# Nanobody recognition of a RimI-like acetylase

The target was the ribosomal protein S18 acetylase RimI-like enzyme from Bacillales.

Target sequence: MEEVRIVNDLTDVDWEELQSLFHAVGWDRPSAEKLKIAFTSSYLVSLAYLDGKLIGCGRVISDGQFYGSIYDVIVHPLYQGNKIGKKVMDNILHKMSDIPFIHLTATHGKEGFYNKLGLRKHKTAMARYLDANKEKEYLE

Starting nanobody, numbered sequentially along the chain: QVQLVESGGGLVQPGGRLRLSCAASGFIESINSMQWYRQSPGTERELVAAIVLSNDYTDYGDSVKGRFTISRDNAKTTVYLEMNSLKPEDTATYYCSALDFDDRYWGRGTQVTVSS

Structure prediction before any mutation:
Amino acid sequence: MEEVRIVNDLTDVDWEELQSLFHAVGWDRPSAEKLKIAFTSSYLVSLAYLDGKLIGCGRVISDGQFYGSIYDVIVHPLYQGNKIGKKVMDNILHKMSDIPFIHLTATHGKEGFYNKLGLRKHKTAMARYLDANKEKEYLE
Amino acid sequence: QVQLVESGGGLVQPGGRLRLSCAASGFIESINSMQWYRQSPGTERELVAAIVLSNDYTDYGDSVKGRFTISRDNAKTTVYLEMNSLKPEDTATYYCSALDFDDRYWGRGTQVTVSS
Repeated sequence: MEEVRIVNDLTDVDWEELQSLFHAVGWDRPSAEKLKIAFTSSYLVSLAYLDGKLIGCGRVISDGQFYGSIYDVIVHPLYQGNKIGKKVMDNILHKMSDIPFIHLTATHGKEGFYNKLGLRKHKTAMARYLDANKEKEYLE
Repeated sequence: QVQLVESGGGLVQPGGRLRLSCAASGFIESINSMQWYRQSPGTERELVAAIVLSNDYTDYGDSVKGRFTISRDNAKTTVYLEMNSLKPEDTATYYCSALDFDDRYWGRGTQVTVSS
């Protein structure tokens, strides 16, 4: 069985396959075109492949100096439970090791995963959602 | 920790039917999907069926597609495997697995034997 391969560029990305990965974790809204724009605009991407299949990802928005925000840390549901999220995050955190502040918002149930990687709840984080359902779900 | 208890295994004739159950308990709030695997002596565990608990997305191993159906209860604490048109090659220990984002949990398994 081949090992999970991490790729940090977009050269060979199949954008419909990436969209399917988002669909598989229940994120139905993004079109392949919007995903291409978002990933192409990212400071860093981390893509996990197994046997040529895209099974996980993550991306960072950053100035490369002071701040980084991690988004879209996703593992295909059929490949979860195999430390792929950790491989993606280890790759991101290693490449961002000189950035003094890295931040993300966890979806429900992922807080423990991020805590094991050394991330802790931020006492003064502030956020806004245009989607009222997300506002009610995540904001106090 | 998550605990998984399988039930419903047994001896059945070719062409028969069985229904397996897997009850999850413990710290289950982080579980995103539940899966059935099987293993015959001398082989690796193979995926039989998977369900994503948030949206009921399902997938099946090629050898069982069209014959087996995975489902879950409304409370998302129990998953089922409906096994129809059973064949001798379906004989195996069937394991329930629960997956959070990065970690996997296993049950002890239940034996299914298809024999005339």

All structures and outcomes described here were computed from models of the binding interface, not measured.

## D59L+L99H+D100S

The first variant combined D59L in the nanobody's CDR2 with L99H+D100S in CDR3, and it came out behind the starting design in the prediction. Two acidic side chains were removed, but neither molecule could be placed reliably on the target, so no contact explained the difference.

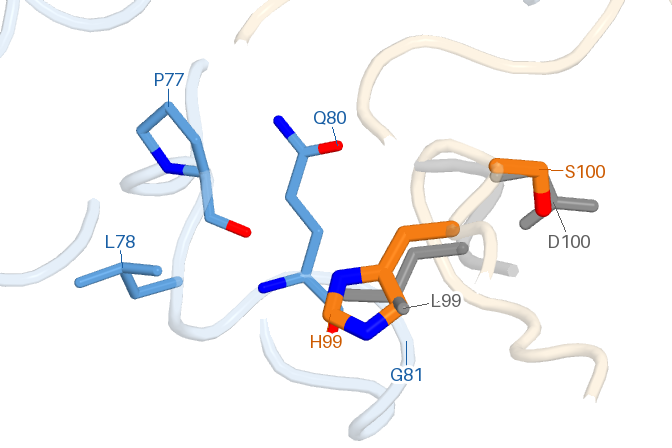
L99H and D100S near target P77, L78, Q80 and G81, with old side chains in gray, new ones in orange and target residues in blue. Only one of the repeated predictions is pictured each time, with dashes for its possible hydrogen bonds; the description keeps to bonds found in a majority of the models.

## N32E+D59G+F101W

N32E+D59G+F101W, one replacement in each CDR of the starting design, was predicted to be deleterious. Tryptophan offered a larger aromatic surface than phenylalanine, but in this combination the binding geometry remained uncertain.

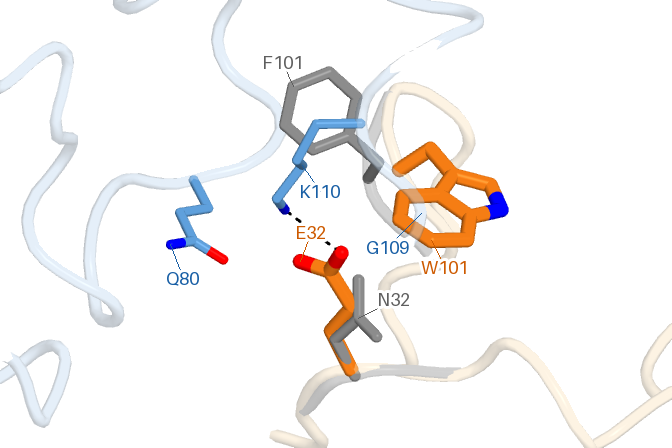
F101W and N32E near target Q80, G109 and K110, with the old binder laid onto the new pose.

## D59P+D100E+D102S

Replacing three aspartates through D59P+D100E+D102S made the modelled interaction weaker. Again there was no dependable arrangement of the two proteins from which to read a cause.

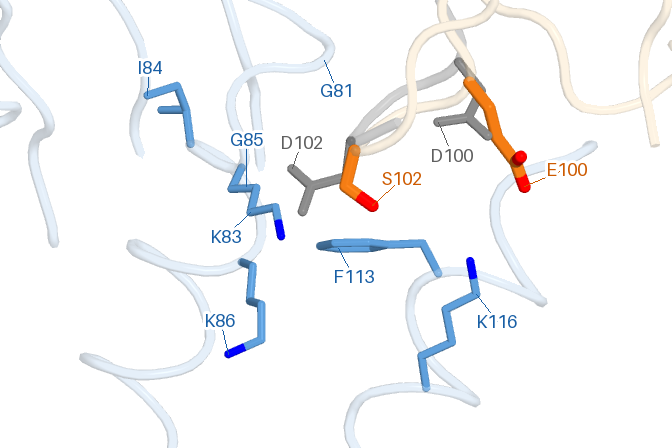
D102S and D100E with target G81, K83, K86, F113 and K116.

## N55M+R104L

N55M+R104L put hydrophobic side chains into CDR2 and CDR3, and was predicted to be damaging. The added nonpolar surface did not settle the nanobody on a site, and the starting sequence remained the best design so far.

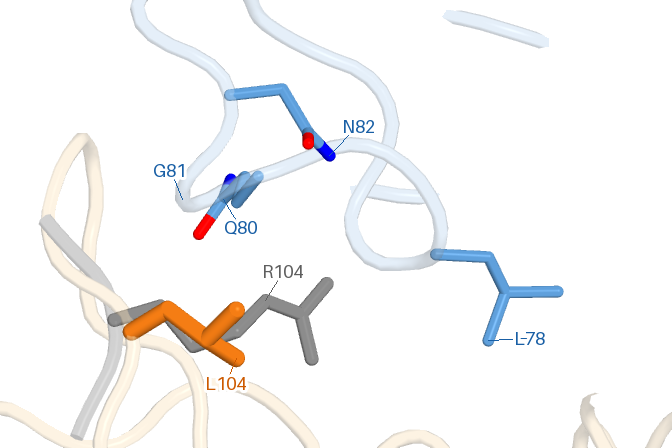
R104L beside target L78, Q80, G81 and N82.

## L99N+D100T+F101W

With L99N+D100T+F101W in CDR3, the modelled interaction became much stronger, and a well-defined complex emerged. Binder N99 hydrogen-bonded to the backbone of target P77 and L78 and lay against Q80. The main chain of binder T100 and W101 formed hydrogen bonds with that of target G81, while the tryptophan nestled among target V73, V75, Q80, G85, K110 and F113.

An exposed loop offers unpaired backbone groups, which suit an asparagine amide, and an indole can cover the nonpolar surface alongside. No single replacement could take the credit, however, and F101W had already appeared in a variant that fell behind. All three were carried forward.

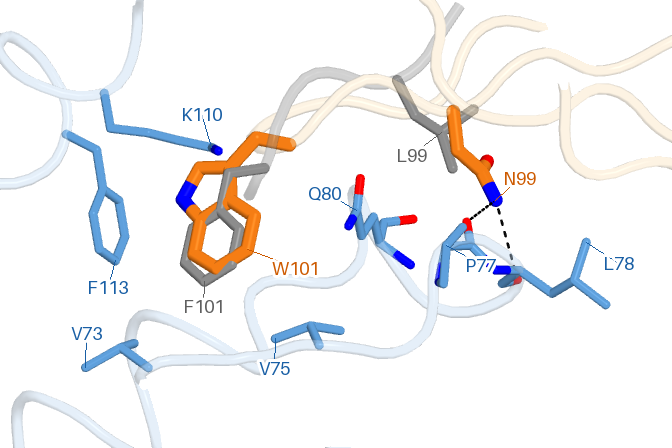
F101W and L99N with target V73, V75, P77, L78, Q80, K110 and F113.

## S33Y

S33Y in CDR1 was predicted to be strongly deleterious. The binder's serine had rested against target P77 and L78 and hydrogen-bonded to the P77 backbone. With tyrosine there was no longer a reliable complex, which suggested that a large ring did not fit so close to the loop.

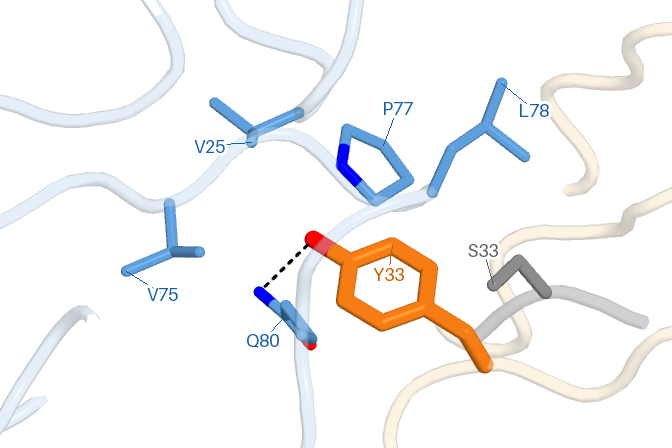
S33Y with target V25, V75, P77, L78 and Q80.

## N99L+W101M

The N99L+W101M variant came out far behind in the prediction and had no settled position on the target. Leucine lacks the amide with which binder N99 held the target backbone, and methionine lacks the broad, flat face of W101. Either loss could have been responsible.

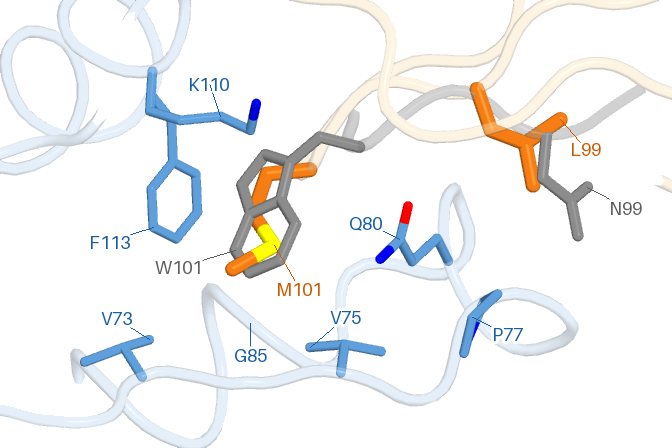
W101M and N99L with target V73, V75, P77, Q80 and F113.

## S33N+I51W+W101N

S33N+I51W+W101N greatly weakened the modelled interaction. It enlarged binder residue 33 beside target P77, added bulk where binder I51 had only grazed target L78, and exchanged the indole for a small amide. The complex became uncertain, and these effects could not be separated.

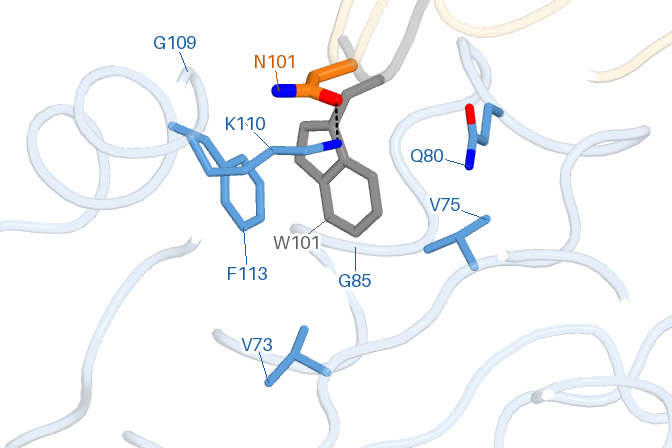
W101N with target V73, V75, Q80, K110 and F113.

## S33I+W101Y

S33I+W101Y was predicted to be severely damaging. Although binder position 101 stayed aromatic, no trustworthy binding mode remained. Branched isoleucine may have crowded target P77 and L78, or tyrosine may have filled the tryptophan's site poorly.

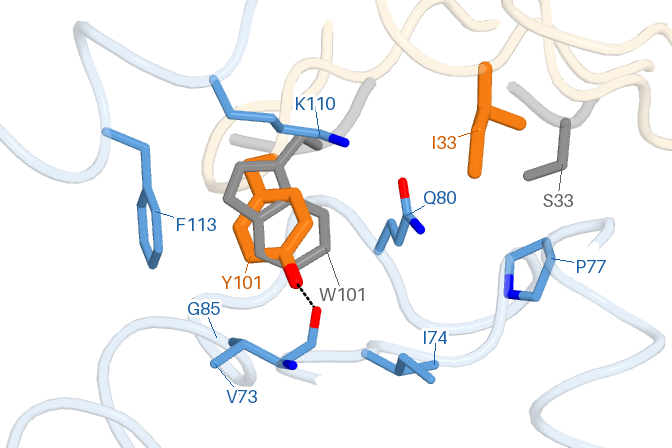
W101Y and S33I with target V73, I74, P77, Q80 and F113.

## S33A

The single replacement S33A came out far ahead of the best design so far in the prediction. Alanine gave up the hydrogen bond to the target P77 backbone but stayed in contact with P77 and L78, so that bond was dispensable.

A hydroxyl must shed water to enter an interface, and a hydrogen bond does not always repay the cost. A methyl group probably suited the proline and leucine better, without the bulk of tyrosine. A33 was retained.

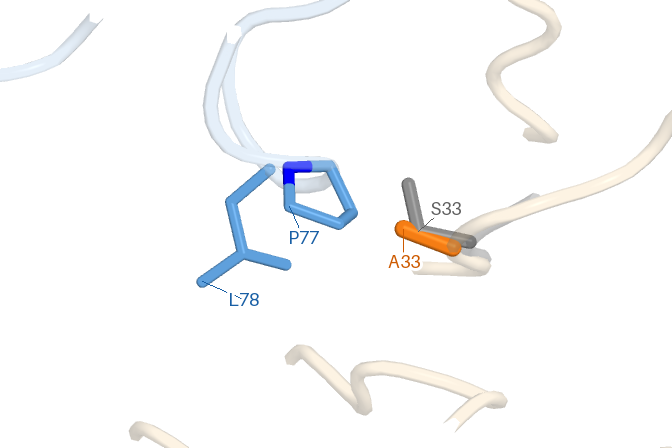
S33A beside target P77 and L78.

## N32D+W101F

On this new background, N32D+W101F made the modelled interaction weaker. Binder D32 hydrogen-bonded to target Q80, as N32 had, and also touched P77. F101 kept most of the tryptophan's neighbours, which by now included target I74, but it no longer packed against Q80, and its backbone bonded to Q80 in place of G81.

Elsewhere, binder A33 and A50 lost contact with target L78, and binder N99 lost its bond to the L78 backbone. A new salt bridge between binder D102 and target K116 apparently did not make up for this looser hold on the loop.

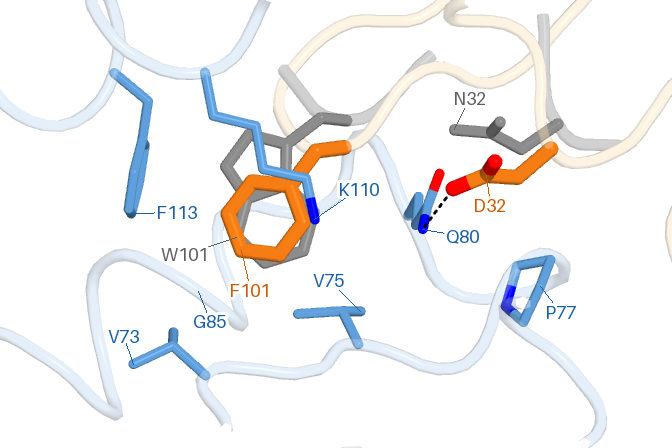
W101F and N32D with target V73, V75, P77, Q80 and F113.

## V52A+N99I

V52A+N99I was predicted to be highly deleterious, and the nanobody's placement became unreliable. Alanine shortened a CDR2 side chain that had leaned on target P77 and L78, while isoleucine could not reproduce the hydrogen bonds from N99 to their backbone. As with N99L, an accompanying replacement obscured the cost of losing the amide.

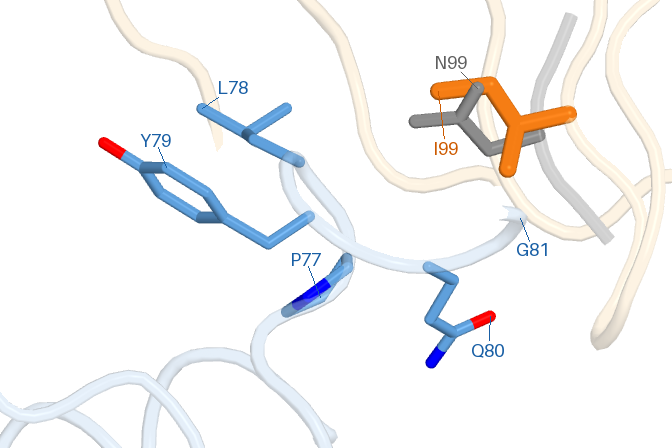
N99I along target P77, L78, Y79, Q80 and G81.

## V52I+R104L

The pair V52I+R104L was predicted to be beneficial. Binder I52 preserved the contacts with target P77 and L78, and L104 settled against target G81, where arginine had only brushed G81 and N82. Binder Q35 now reached target L78, and N99 packed against P77 and L78, although it lost its hydrogen bond to P77.

Closer packing around the loop plausibly explained the gain, but neither replacement was tested alone. Both entered the best design so far.

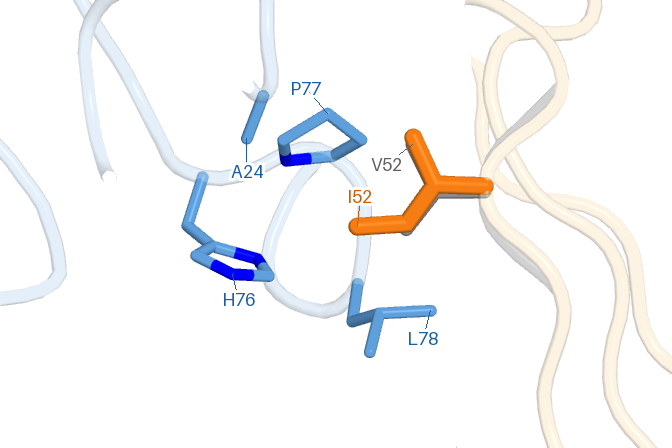
V52I with target A24, H76, P77 and L78.

## W101N+D102E+L104R

W101N+D102E+L104R came out far behind in the prediction, with no dependable complex. Binder D102 had made only glancing contact with target G81 and F113, and L104 had covered G81. Removing the far more extensively packed W101 was the likeliest cause, though it was not isolated.

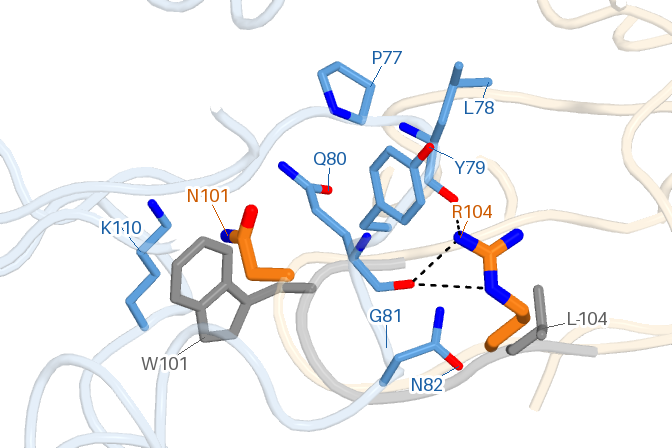
W101N and L104R with target P77, L78, Q80, G81, N82 and K110.

## T100A+L104R

With T100A+L104R, the modelled interaction became much weaker. Binder A100 lost the main-chain hydrogen bond to target G81 and scarcely reached Q80, while the restored arginine only skimmed the loop. The packing recently gained by binder Q35 and N99 also disappeared.

Binder N99 regained its bond to target P77, W101 added a backbone bond to Q80, and D102 met F113, evidently without compensating. Since alanine has the same backbone groups as threonine, the lost bond suggested a shift in CDR3, which either replacement might have caused.

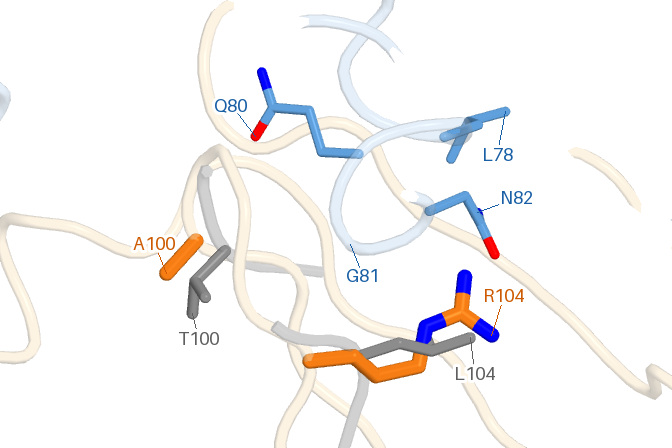
L104R and T100A with target L78, Q80, G81 and N82.

## W101I

W101I alone was predicted to be strongly damaging. Isoleucine kept the main-chain hydrogen bond to target G81 and still touched Q80 and K110, but it no longer reached V73, I74, V75, G85 or F113. This variant isolated the value of the binder's tryptophan. Hydrophobic character was not enough, and the site appeared to need the length and breadth of the indole.

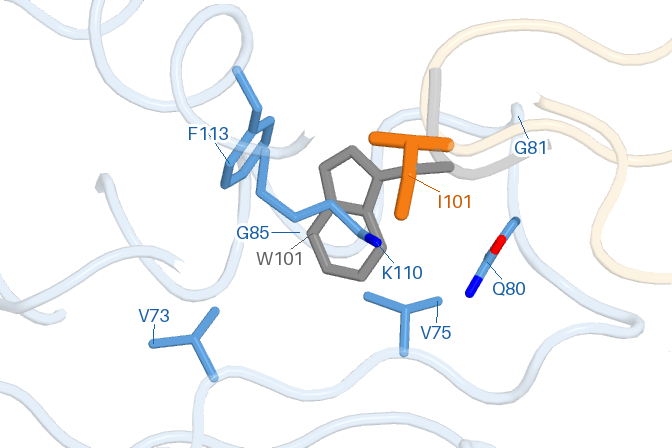
W101I with target V73, V75, Q80, G81, G85, K110 and F113.

## N32R+A33G+D103E

N32R+A33G+D103E sharply weakened the modelled interaction and left the binding geometry unresolved. Arginine may have disrupted the hydrogen bond from binder position 32 to target Q80, and glycine removed the methyl group facing P77 and L78. Binder D103 had been at the very edge of contact with target G81, making its replacement a less obvious cause.

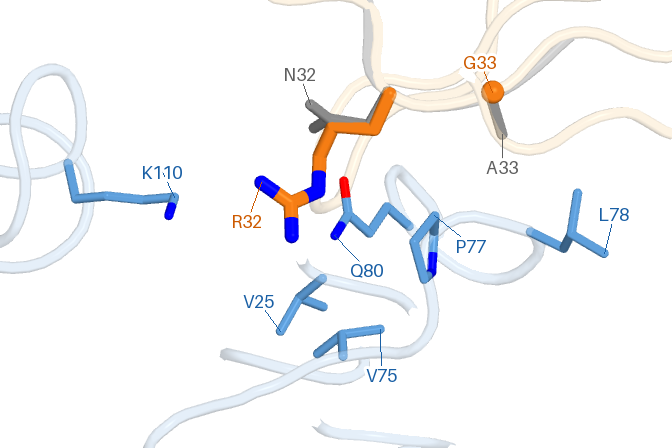
N32R and A33G near target P77, L78 and Q80, with the variant laid onto the earlier design's pose.

## Q35L+A50E+D103G

Q35L+A50E+D103G came out far behind in the prediction and could not be positioned with confidence. Binder Q35 and A50 had both bordered target L78, where a charged glutamate would probably be costly to bury. The loss of the glutamine amide, or extra CDR3 flexibility from glycine, could also have contributed.

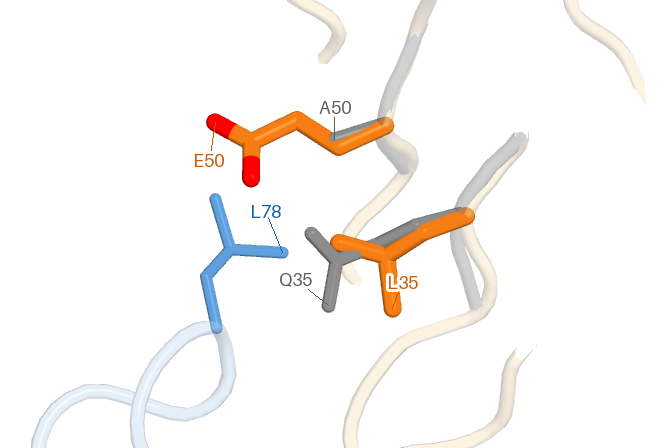
A50E and Q35L beside target L78, with the variant laid onto the earlier design's pose.

## The final design and what the target favored

The best design overall carried S33A+V52I+L99N+D100T+F101W+R104L. It came out far ahead of the starting nanobody in the prediction and had a confidently modelled interface.

Final sequence: QVQLVESGGGLVQPGGRLRLSCAASGFIESINAMQWYRQSPGTERELVAAIILSNDYTDYGDSVKGRFTISRDNAKTTVYLEMNSLKPEDTATYYCSANTWDDLYWGRGTQVTVSS

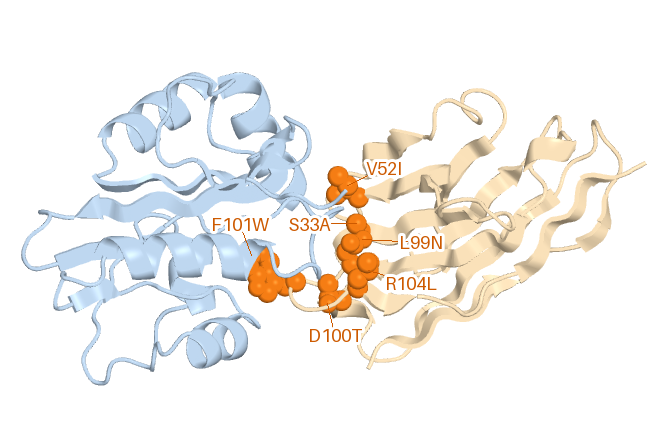
The whole final complex, with the target in pale blue, the binder in pale orange and side chains that differ from the start as orange spheres.

The predictions favored a binder that enclosed the target loop from P77 to G81 and set a large aromatic group beside it. Tryptophan at binder position 101 supplied that group, spanning target V73, I74, V75, Q80, G85, K110 and F113. The loop's polar groups were met by the amides of binder N32 and N99 and by the backbone of T100 and W101, while binder S54 hydrogen-bonded to the backbone of target A24.

Around target P77 and L78, the preferred surface was compact and mostly nonpolar. Alanine at binder position 33 had the most direct support. Q35, A50 and I52 completed that surface and L104 covered target G81, though their evidence came only from combined replacements.

The predictions most clearly disfavored a bulky ring at binder position 33 and a smaller aliphatic residue at 101. With less certainty about the individual causes, they also argued against other substitutes for W101, aliphatic residues at 99, charge at 32 or 50, glycine at 33 and a return to arginine at 104.